# Reshaping a nanobody against an LprI family protein

A methionine sits just ahead of a glycine-rich turn in our target, a lysozyme inhibitor LprI family protein from Aliarcobacter. Nearby helices and a second loop add a mixture of greasy and acidic side chains to the site.

The target sequence: MNRNILILGFTFLIATSSYALDCENAMDTYSLKECAKIDYDKADKKLNKTYKQVMSLLDDEGKELLKKSQRAWITFRDLNAEFQSDSMRGGTGQGLIYTSILTEMTIEREKELSIKLNQ

The starting nanobody: QVQLVESGGGLVQAGGSLRLSCAASGFGSIIVYSRWYRQAPGKEREWVAAIYAFGRITYYADSVKGRFTISRDNAKNTVYLQMNSLKPEDTAVYYCNVLALVNPDQFQSYWGQGTQVTVSA

Folding the sequences together gives this model.
């Protein structure tokens, strides 16, 4: 039946639920960049949560110091990621390296701030 | 000239531990991912663990989560797999895989020769 061809096409769509991004085994540029963004987003969300928690523990002067330090850190983070990815300038791999550096720095910043929560 | 050398395999009793190493040499490129795979006789190769080269983000197959730990030493260009609470079903040849960015637009996958892990009951 000609509707079996549509079912096969719809079967491909049903199979897309098993086409979920496989970051553990990713080896192509598209998958690697998407996985790097997912990892960055997770690290960024965790840092923002920790930042808010630390902020809530501080008096007004401490809050201002944390705000200033975080702004300076963001500027440094972005410039450092640009510098560390420059060897891949002009290629699609540059963005992957850039995002990966952002993620690493964000994880480390979260750990650094989280020390305040255990004091 | 690019070489991945696994070591640390062997025979161990159930409940024991082993630490696998994967030393990379001959690389002039940026390593993006380091991964461990394993293959038991008559089975397809399966993924075990991965570590992101720039971050501390690690991934584990459900079958090894909580028992295995992947780590790396950038100074030695070496990736480790600490395997604790080993079970007979962990018996396999373990392969190191490295995904490298060899130029701005090209990724290359490299495999080691494998190291045998045998877990006796």
């Amino acid at each position: 039946m000609n509707r079996n061809i549509l079912i096969l096409g719809f079967t491909f769509l049903i199979a897309t639920s098993s086409y979920a991004l496989d970051c553990e085994n990713a080896m192509d540029t598209y998958s690697l960049k998407e996985c790097a963004k997912i990892d960055y987003d997770k690290a960024d969300k965790k840092l923002n949560k920790t930042y808010k928690q630390v902020m809530s523990l501080l008096d007004d002067e401490g809050k201002e110091l944390l705000k200033k330090s975080q702004r300076a850190w963001i500027t440094f983070r972005d410039l450092n990621a640009e510098f560390q990815s420059d060897s891949m300038r002009g290629g699609t791999g540059q963005g992957l390296i850039y995002t990966s550096i952002l993620t690493e720095m964000t994880i480390e910043r979260e750990k650094e701030l989280s020390i305040k929560l255990n004091q | 000239q690019v070489q991945l050398v696994e070591s640390g395999g062997g025979l161990v009793q159930a409940g024991g531990s082993l630490r696998l190493s994967c030393a990379a040499s001959g690389f002039g490129s940026i390593i993006v991912y380091s991964r461990w795979y394993r293959q038991a006789p008559g089975k397809e190769r399966e993924w075990v663990a991965a570590i992101y080269a720039f971050g501390r983000i690690t991934y584990y197959a459900d079958s090894v989560k909580g028992r295995f730990t992947i780590s790396r030493d950038n100074a030695k260009n070496t990736v480790y797999l600490q395997m604790n609470s080993l079970k007979p079903e962990d018996t396999a040849v373990y392969y190191c895989n490295v995904l490298a960015l060899v130029n701005p637009d090209q990724f290359q996958s490299y495999w080691g020769q494998g190291t045998q892990v045998t877990v006796s009951a």

All structures and binding effects here were computed, and none was observed experimentally. Each variant was built on and compared with the template, the best design up to that point. Numbering runs sequentially along each chain, without an antibody scheme.

## G55W

With G55W, in the binder's CDR2 loop, the ranking was essentially unchanged, and the template stayed. Glycine had only grazed the target's Glu104, while tryptophan packed against it. Covering an acidic residue with a large ring apparently offered little.

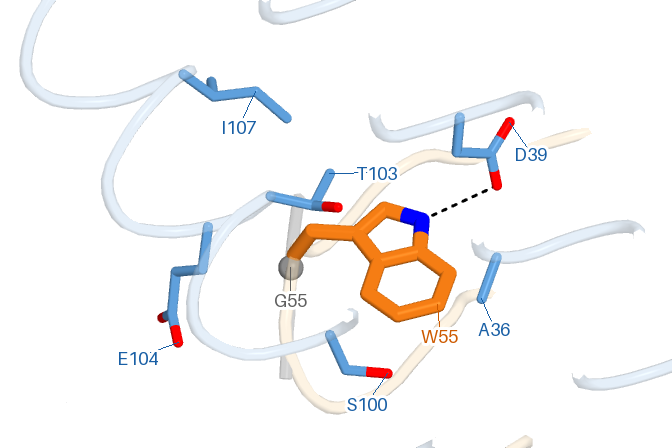
G55W near the target's Ser100, Thr103 and Glu104, with the old side chain gray, the new one orange and target residues blue. These views use one predicted model apiece and draw its polar contacts as dashes; the text counts only contacts that most of the models share.

## Y52F and R56G

These CDR2 replacements ranked about level with the template and were dropped. Without its hydroxyl, Phe52 gave up a hydrogen bond to the target's Ser100 and packed on Ser100 and Ile101. Removing Arg56 cost a salt bridge to the target's Glu108 but ended a like-charge encounter with Lys111, so the effects may have cancelled.

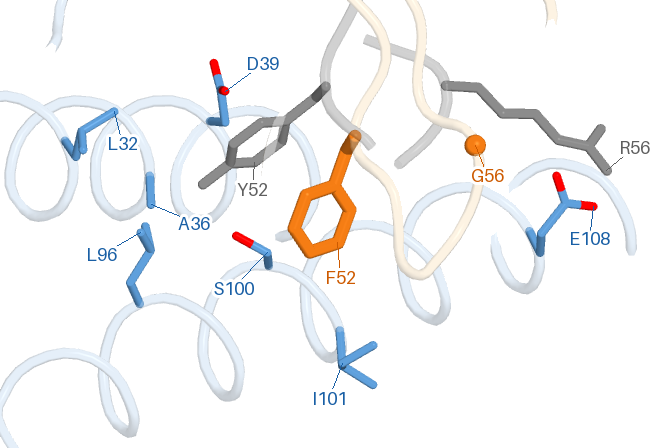
Y52F and R56G with the target's Ser100, Ile101 and Glu108.

## F107V

F107V, in CDR3, ranked better and became the template. Valine kept phenylalanine's packing on the target's Thr29 and Leu32 but no longer reached Leu96. Elsewhere, the binder's Ile30 met the target's Ile97. A smaller hydrophobic group may have let the surfaces settle together more comfortably.

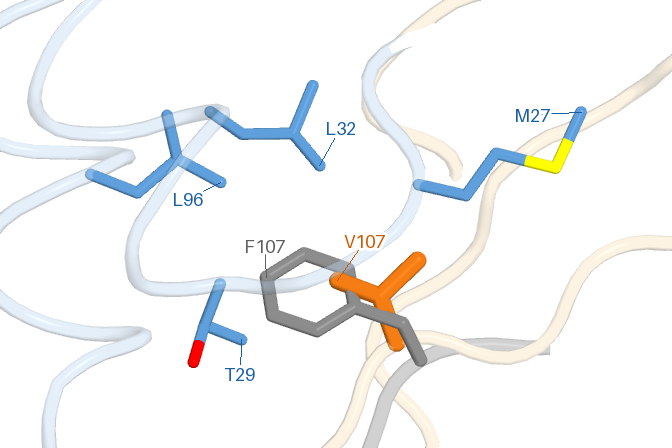
F107V beside the target's Thr29, Leu32 and Leu96.

## F54I

Predicted affinity was higher with F54I in CDR2, which was carried forward. Both side chains packed on the target's Ile101, and the binder's Tyr52 picked up a hydrogen bond to the target's Ser100. Compact, branched isoleucine perhaps fitted this helix surface better than a ring.

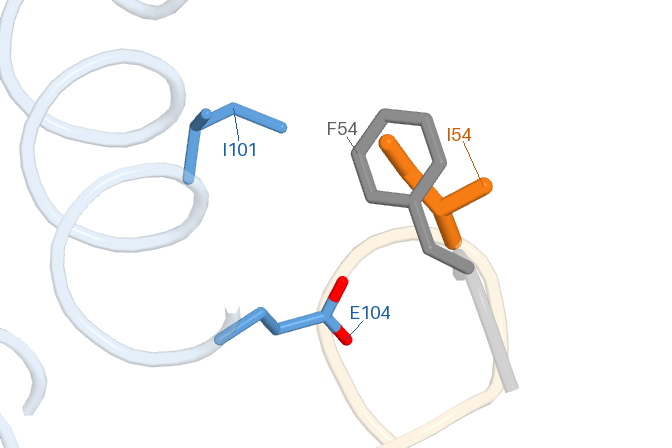
F54I near the target's Ile101 and Glu104.

## G55S

G55S also ranked better and joined the template. Where glycine had no lasting contact, serine rested against the target's Thr103. The binder's Tyr52 moved its hydrogen bond from the target's Ser100 to the Leu32 backbone, and the binder's Tyr33 bonded to the target's Cys23 backbone. Since tryptophan had not helped here, the gain may reflect a small side chain reseating CDR2.

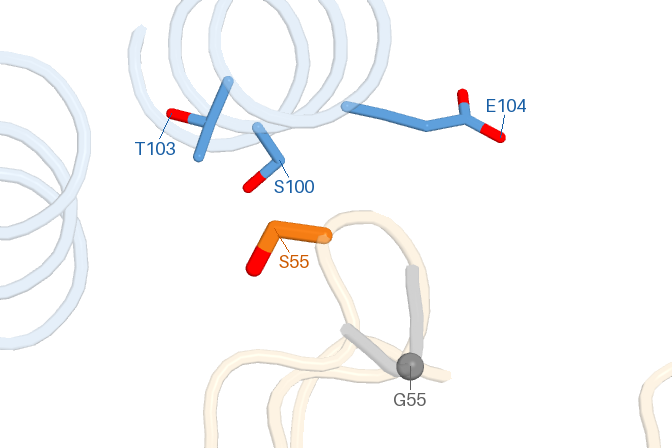
G55S near the target's Ser100, Thr103 and Glu104, with the old binder overlaid on the new pose.

## R35T and I57F

Pairing R35T in CDR1 with I57F in CDR2 left the ranking about the same, and neither was kept. Threonine was too short to reproduce arginine's hydrogen bonds to the target's Glu24 and Ala26 backbone. Phe57 still packed on the target's Asp39 and Ile107, trading Thr103 for Lys42. A new bond from the binder's Trp47 to the target's Glu24 backbone may have compensated.

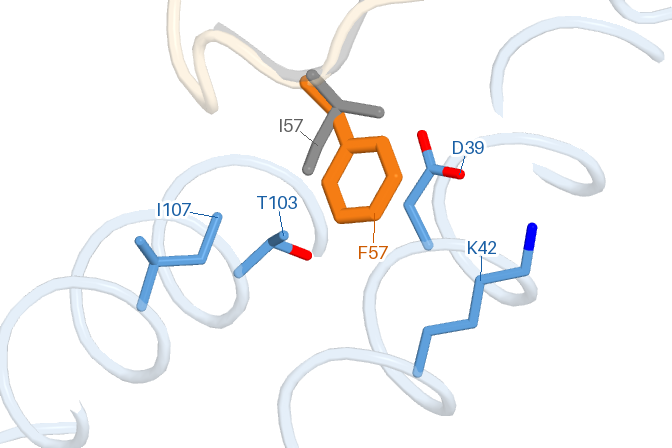
I57F among the target's Asp39, Lys42, Thr103 and Ile107.

## Y52R

Y52R made no clear difference to predicted affinity, so tyrosine remained. Arginine formed a salt bridge with the target's Asp39 and still packed on Ala36, but lost tyrosine's hydrogen bonds to the Leu32 and Ala36 backbone. It looked like an even trade.

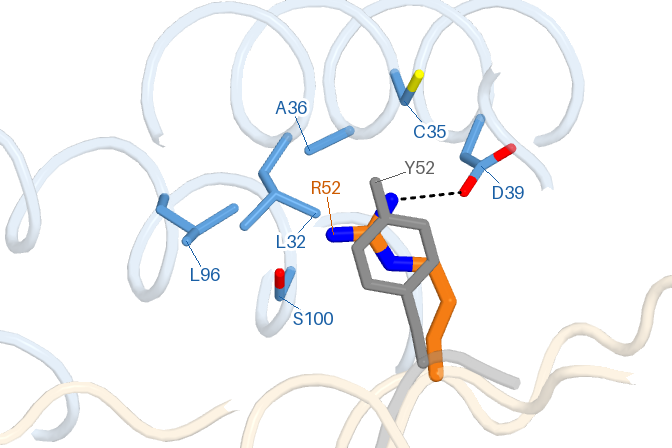
Y52R with the target's Leu32, Ala36 and Asp39.

## I57V

Trimming one carbon with I57V gave a better-ranked design, the next template. Valine kept isoleucine's packing on the target's Asp39 but let go of Thr103 and Ile107. The binder's neighbouring Arg56 gained a salt bridge to the target's Glu104, suggesting that the loop had found a more favorable position.

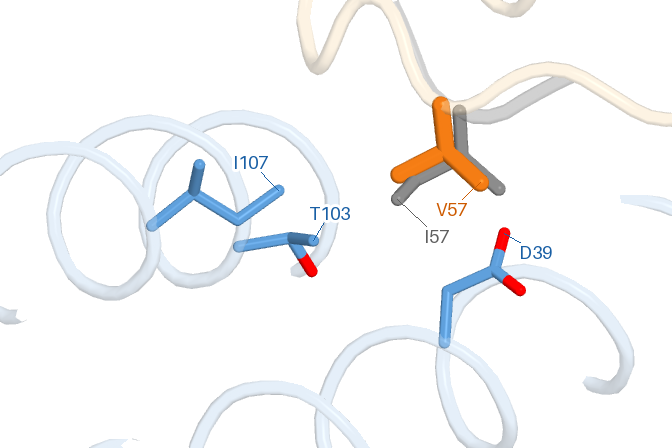
I57V beside the target's Asp39, Thr103 and Ile107.

## V107F

The reversal V107F ranked worse and was discarded. Valine had been touching the target's Asp28 and Leu32, while phenylalanine reached Thr29, Leu32 and Leu96. Over in CDR2, however, the binder's Tyr52 lost its hold on the target's Leu32 and Ala36. The ring may have won local contact at the expense of the overall fit.

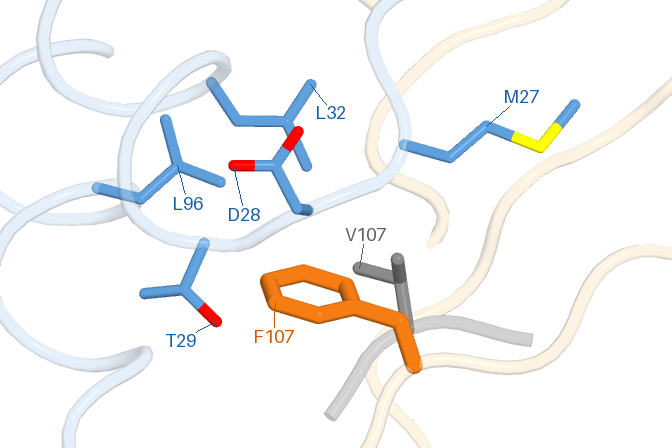
V107F near the target's Asp28, Thr29, Leu32 and Leu96.

## Y59F and S109R

Predicted affinity was lower with Y59F in CDR2 and S109R in CDR3, and the template stood. Phe59 lacked the hydroxyl that had bonded to the target's Asp39, and lay against Glu24 instead. Arg109 packed on the target's Met27, which serine had only brushed. The lost hydrogen bond is a plausible cause, but either replacement could be responsible.

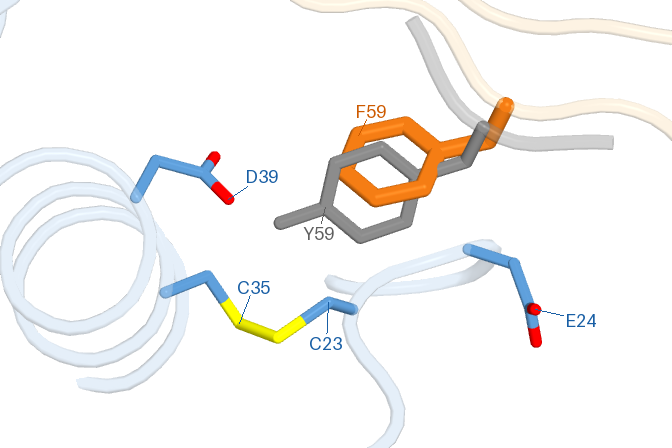
Y59F with the target's Glu24 and Asp39.

## Y33A and Y52R

Combining Y33A in CDR1 with Y52R ranked better, and both were adopted. Alanine gave up tyrosine's packing on the target's Leu32 and its bond to the Cys23 backbone, which the binder's Arg35 now engaged. Arg52 again exchanged backbone bonds for a salt bridge to the target's Asp39. Y52R alone had been neutral on an earlier template, so removing the Tyr33 ring may have made room for the arginines, although Y33A was never tried alone.

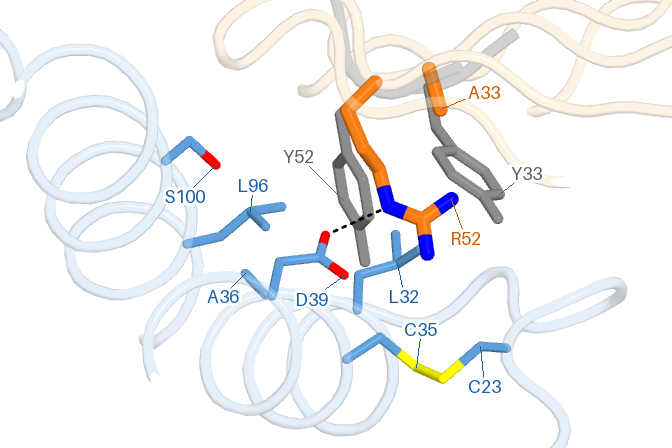
Y33A and Y52R near the target's Cys23, Leu32 and Asp39.

## I31R and R56G

I31R in CDR1, together with R56G, ranked better and entered the template. Neither position held a steady contact before or after, so direct interactions do not explain the gain. Elsewhere, the target's Glu24 acquired a salt bridge from the binder's Arg52 and packing from Arg35 and Tyr59, possibly through a change in loop shape.

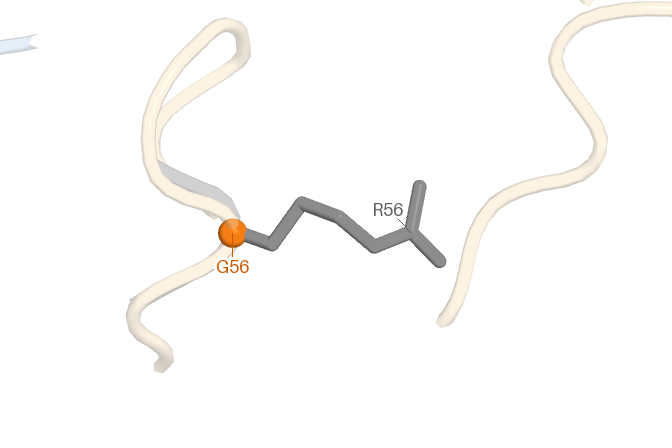
R56G, with no target residue close enough to be drawn.

## D105N

The ranking held steady with D105N in CDR3, which was not kept. Asparagine made the same hydrogen bond to the target's Thr92 backbone as aspartate, suggesting that the negative charge was dispensable.

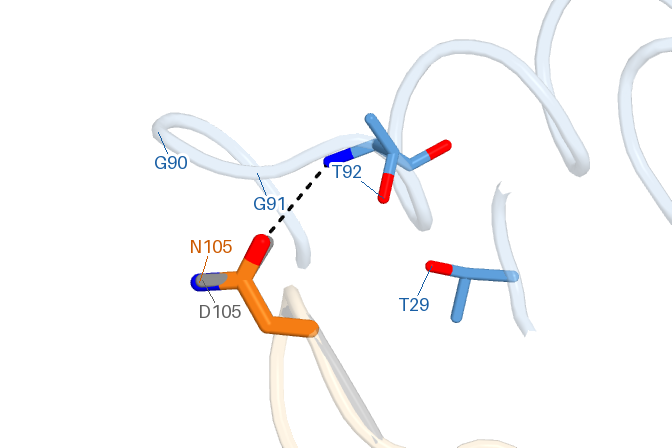
D105N beside the target's Gly90, Gly91 and Thr92.

## V57A and S109R

This pair ranked worse and was set aside. Ala57 lost valine's contact with the target's Asp39, while Arg109 packed on Met27 as serine had. The binder's Tyr59 and Leu99 also slipped off the target's Glu24 and Met27, respectively. Alanine may be too small, but S109R had now appeared in two worse-ranked pairs and could share the blame.

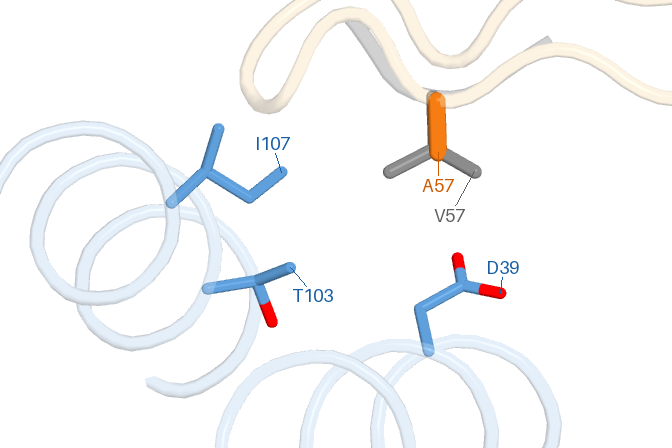
V57A near the target's Asp39, Thr103 and Ile107.

## N103D and V107Q

Predicted affinity was far lower with these CDR3 replacements, so the template was retained. Position 103 only skimmed the target's Met88 in either form. Gln107 replaced valine's packing on the target's Met27 and Leu32 with contact on Asp28 and hydrogen bonds to Thr29 and the Met27 backbone. The binder's Arg35 lost its bonds to the target's Cys23 and Glu24. A polar group may have served this greasy patch poorly, though the added charge at 103 could also have hurt.

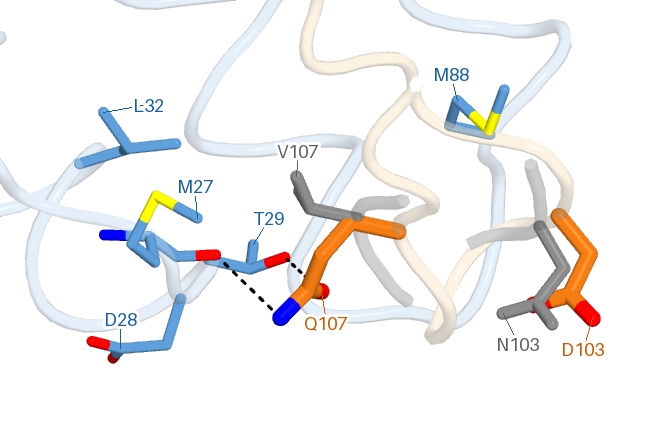
N103D and V107Q with the target's Met27, Thr29, Leu32 and Met88.

## S55N and P104M

S55N in CDR2 with P104M in CDR3 ranked far worse, and both were dropped. Asn55 touched the target's Thr103 and Glu104, like serine. Met104 kept proline's packing on the target's Met88 and backbone bonds to Thr92 and Gly93, and added contact with Gly90 and Gly91. Yet the binder's Arg35 and Arg52 lost contacts with the target's Glu24. Losing proline's rigidity or crowding position 55 might have disturbed the fit.

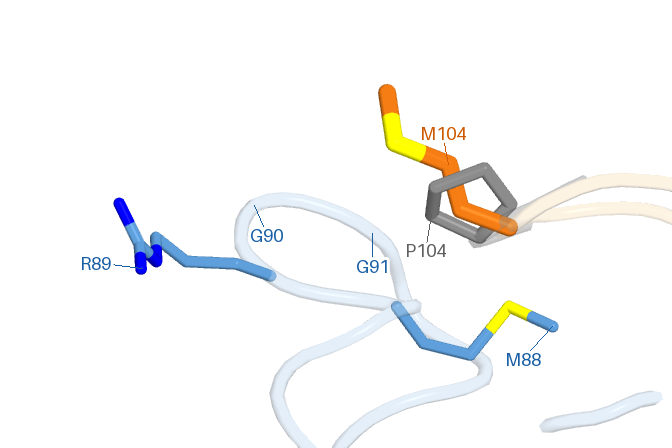
P104M against the target's Met88, Gly90 and Gly91.

## D105S

D105S ranked on a par with the template, which stayed. Serine lost aspartate's bond to the target's Thr92 backbone and merely brushed Thr29, Gly90 and Gly91, while the binder's Pro104 gained contact with the target's Arg89. That hydrogen bond therefore seemed to matter little.

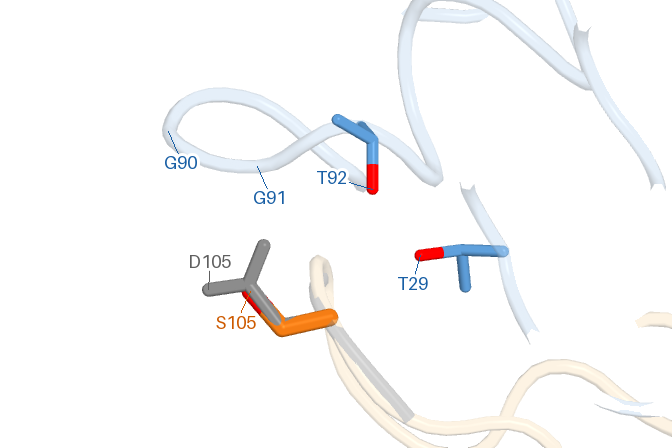
D105S near the target's Thr29, Gly90, Gly91 and Thr92.

## What this target wants

The best design carried I31R, Y33A, Y52R, F54I, G55S, R56G, I57V and F107V. It ranked far better than the start, with a confidently predicted interface.

Its sequence: QVQLVESGGGLVQAGGSLRLSCAASGFGSIRVASRWYRQAPGKEREWVAAIRAISGVTYYADSVKGRFTISRDNAKNTVYLQMNSLKPEDTAVYYCNVLALVNPDQVQSYWGQGTQVTVSA

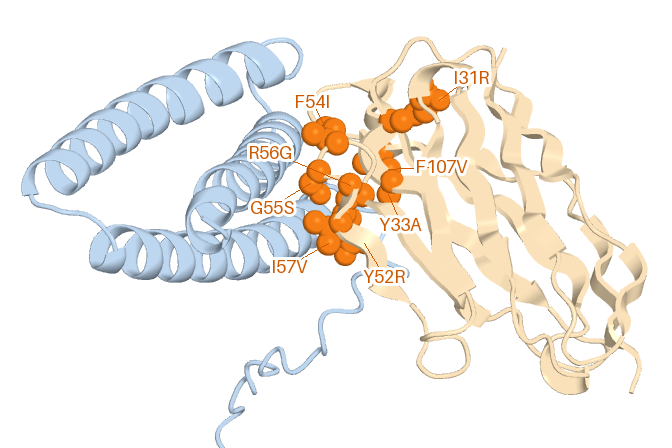
The final complex, with the target pale blue, the binder pale orange and side chains that differ from the start as orange spheres.

The predictions favor compact hydrophobic side chains over rings at two positions: the binder's Val107 on the target's Met27 and Leu32, and its Ile54 on the target's Ile97, Ser100 and Ile101. They also favor small residues in CDR2, with Ser55 against the target's Thr103 and Glu104, and Val57 against Asp39.

Around the target's Glu24 and Asp39, they favor positive charge and hydrogen bond donors. The binder's Arg52, adopted alongside Ala33, bridged both acids, and its Tyr59 bonded to Asp39. Its Arg35 and Tyr37 held the target's Cys23–Ala26 loop.

The binder's Pro104 packed on the target's Met88 and paired backbones with Thr92 and Gly93, while position 105 tolerated other small polar residues. The binder's Ile30, Val32, Leu99 and Leu101 supplied further hydrophobic contact but were never varied.

The predictions argue against phenylalanine at 107 and, most strongly, against the pairs N103D with V107Q and S55N with P104M. S109R, with either Y59F or V57A, was also disfavored. Extra local contact was a poor guide, and a replacement was best judged by how the whole interface responded.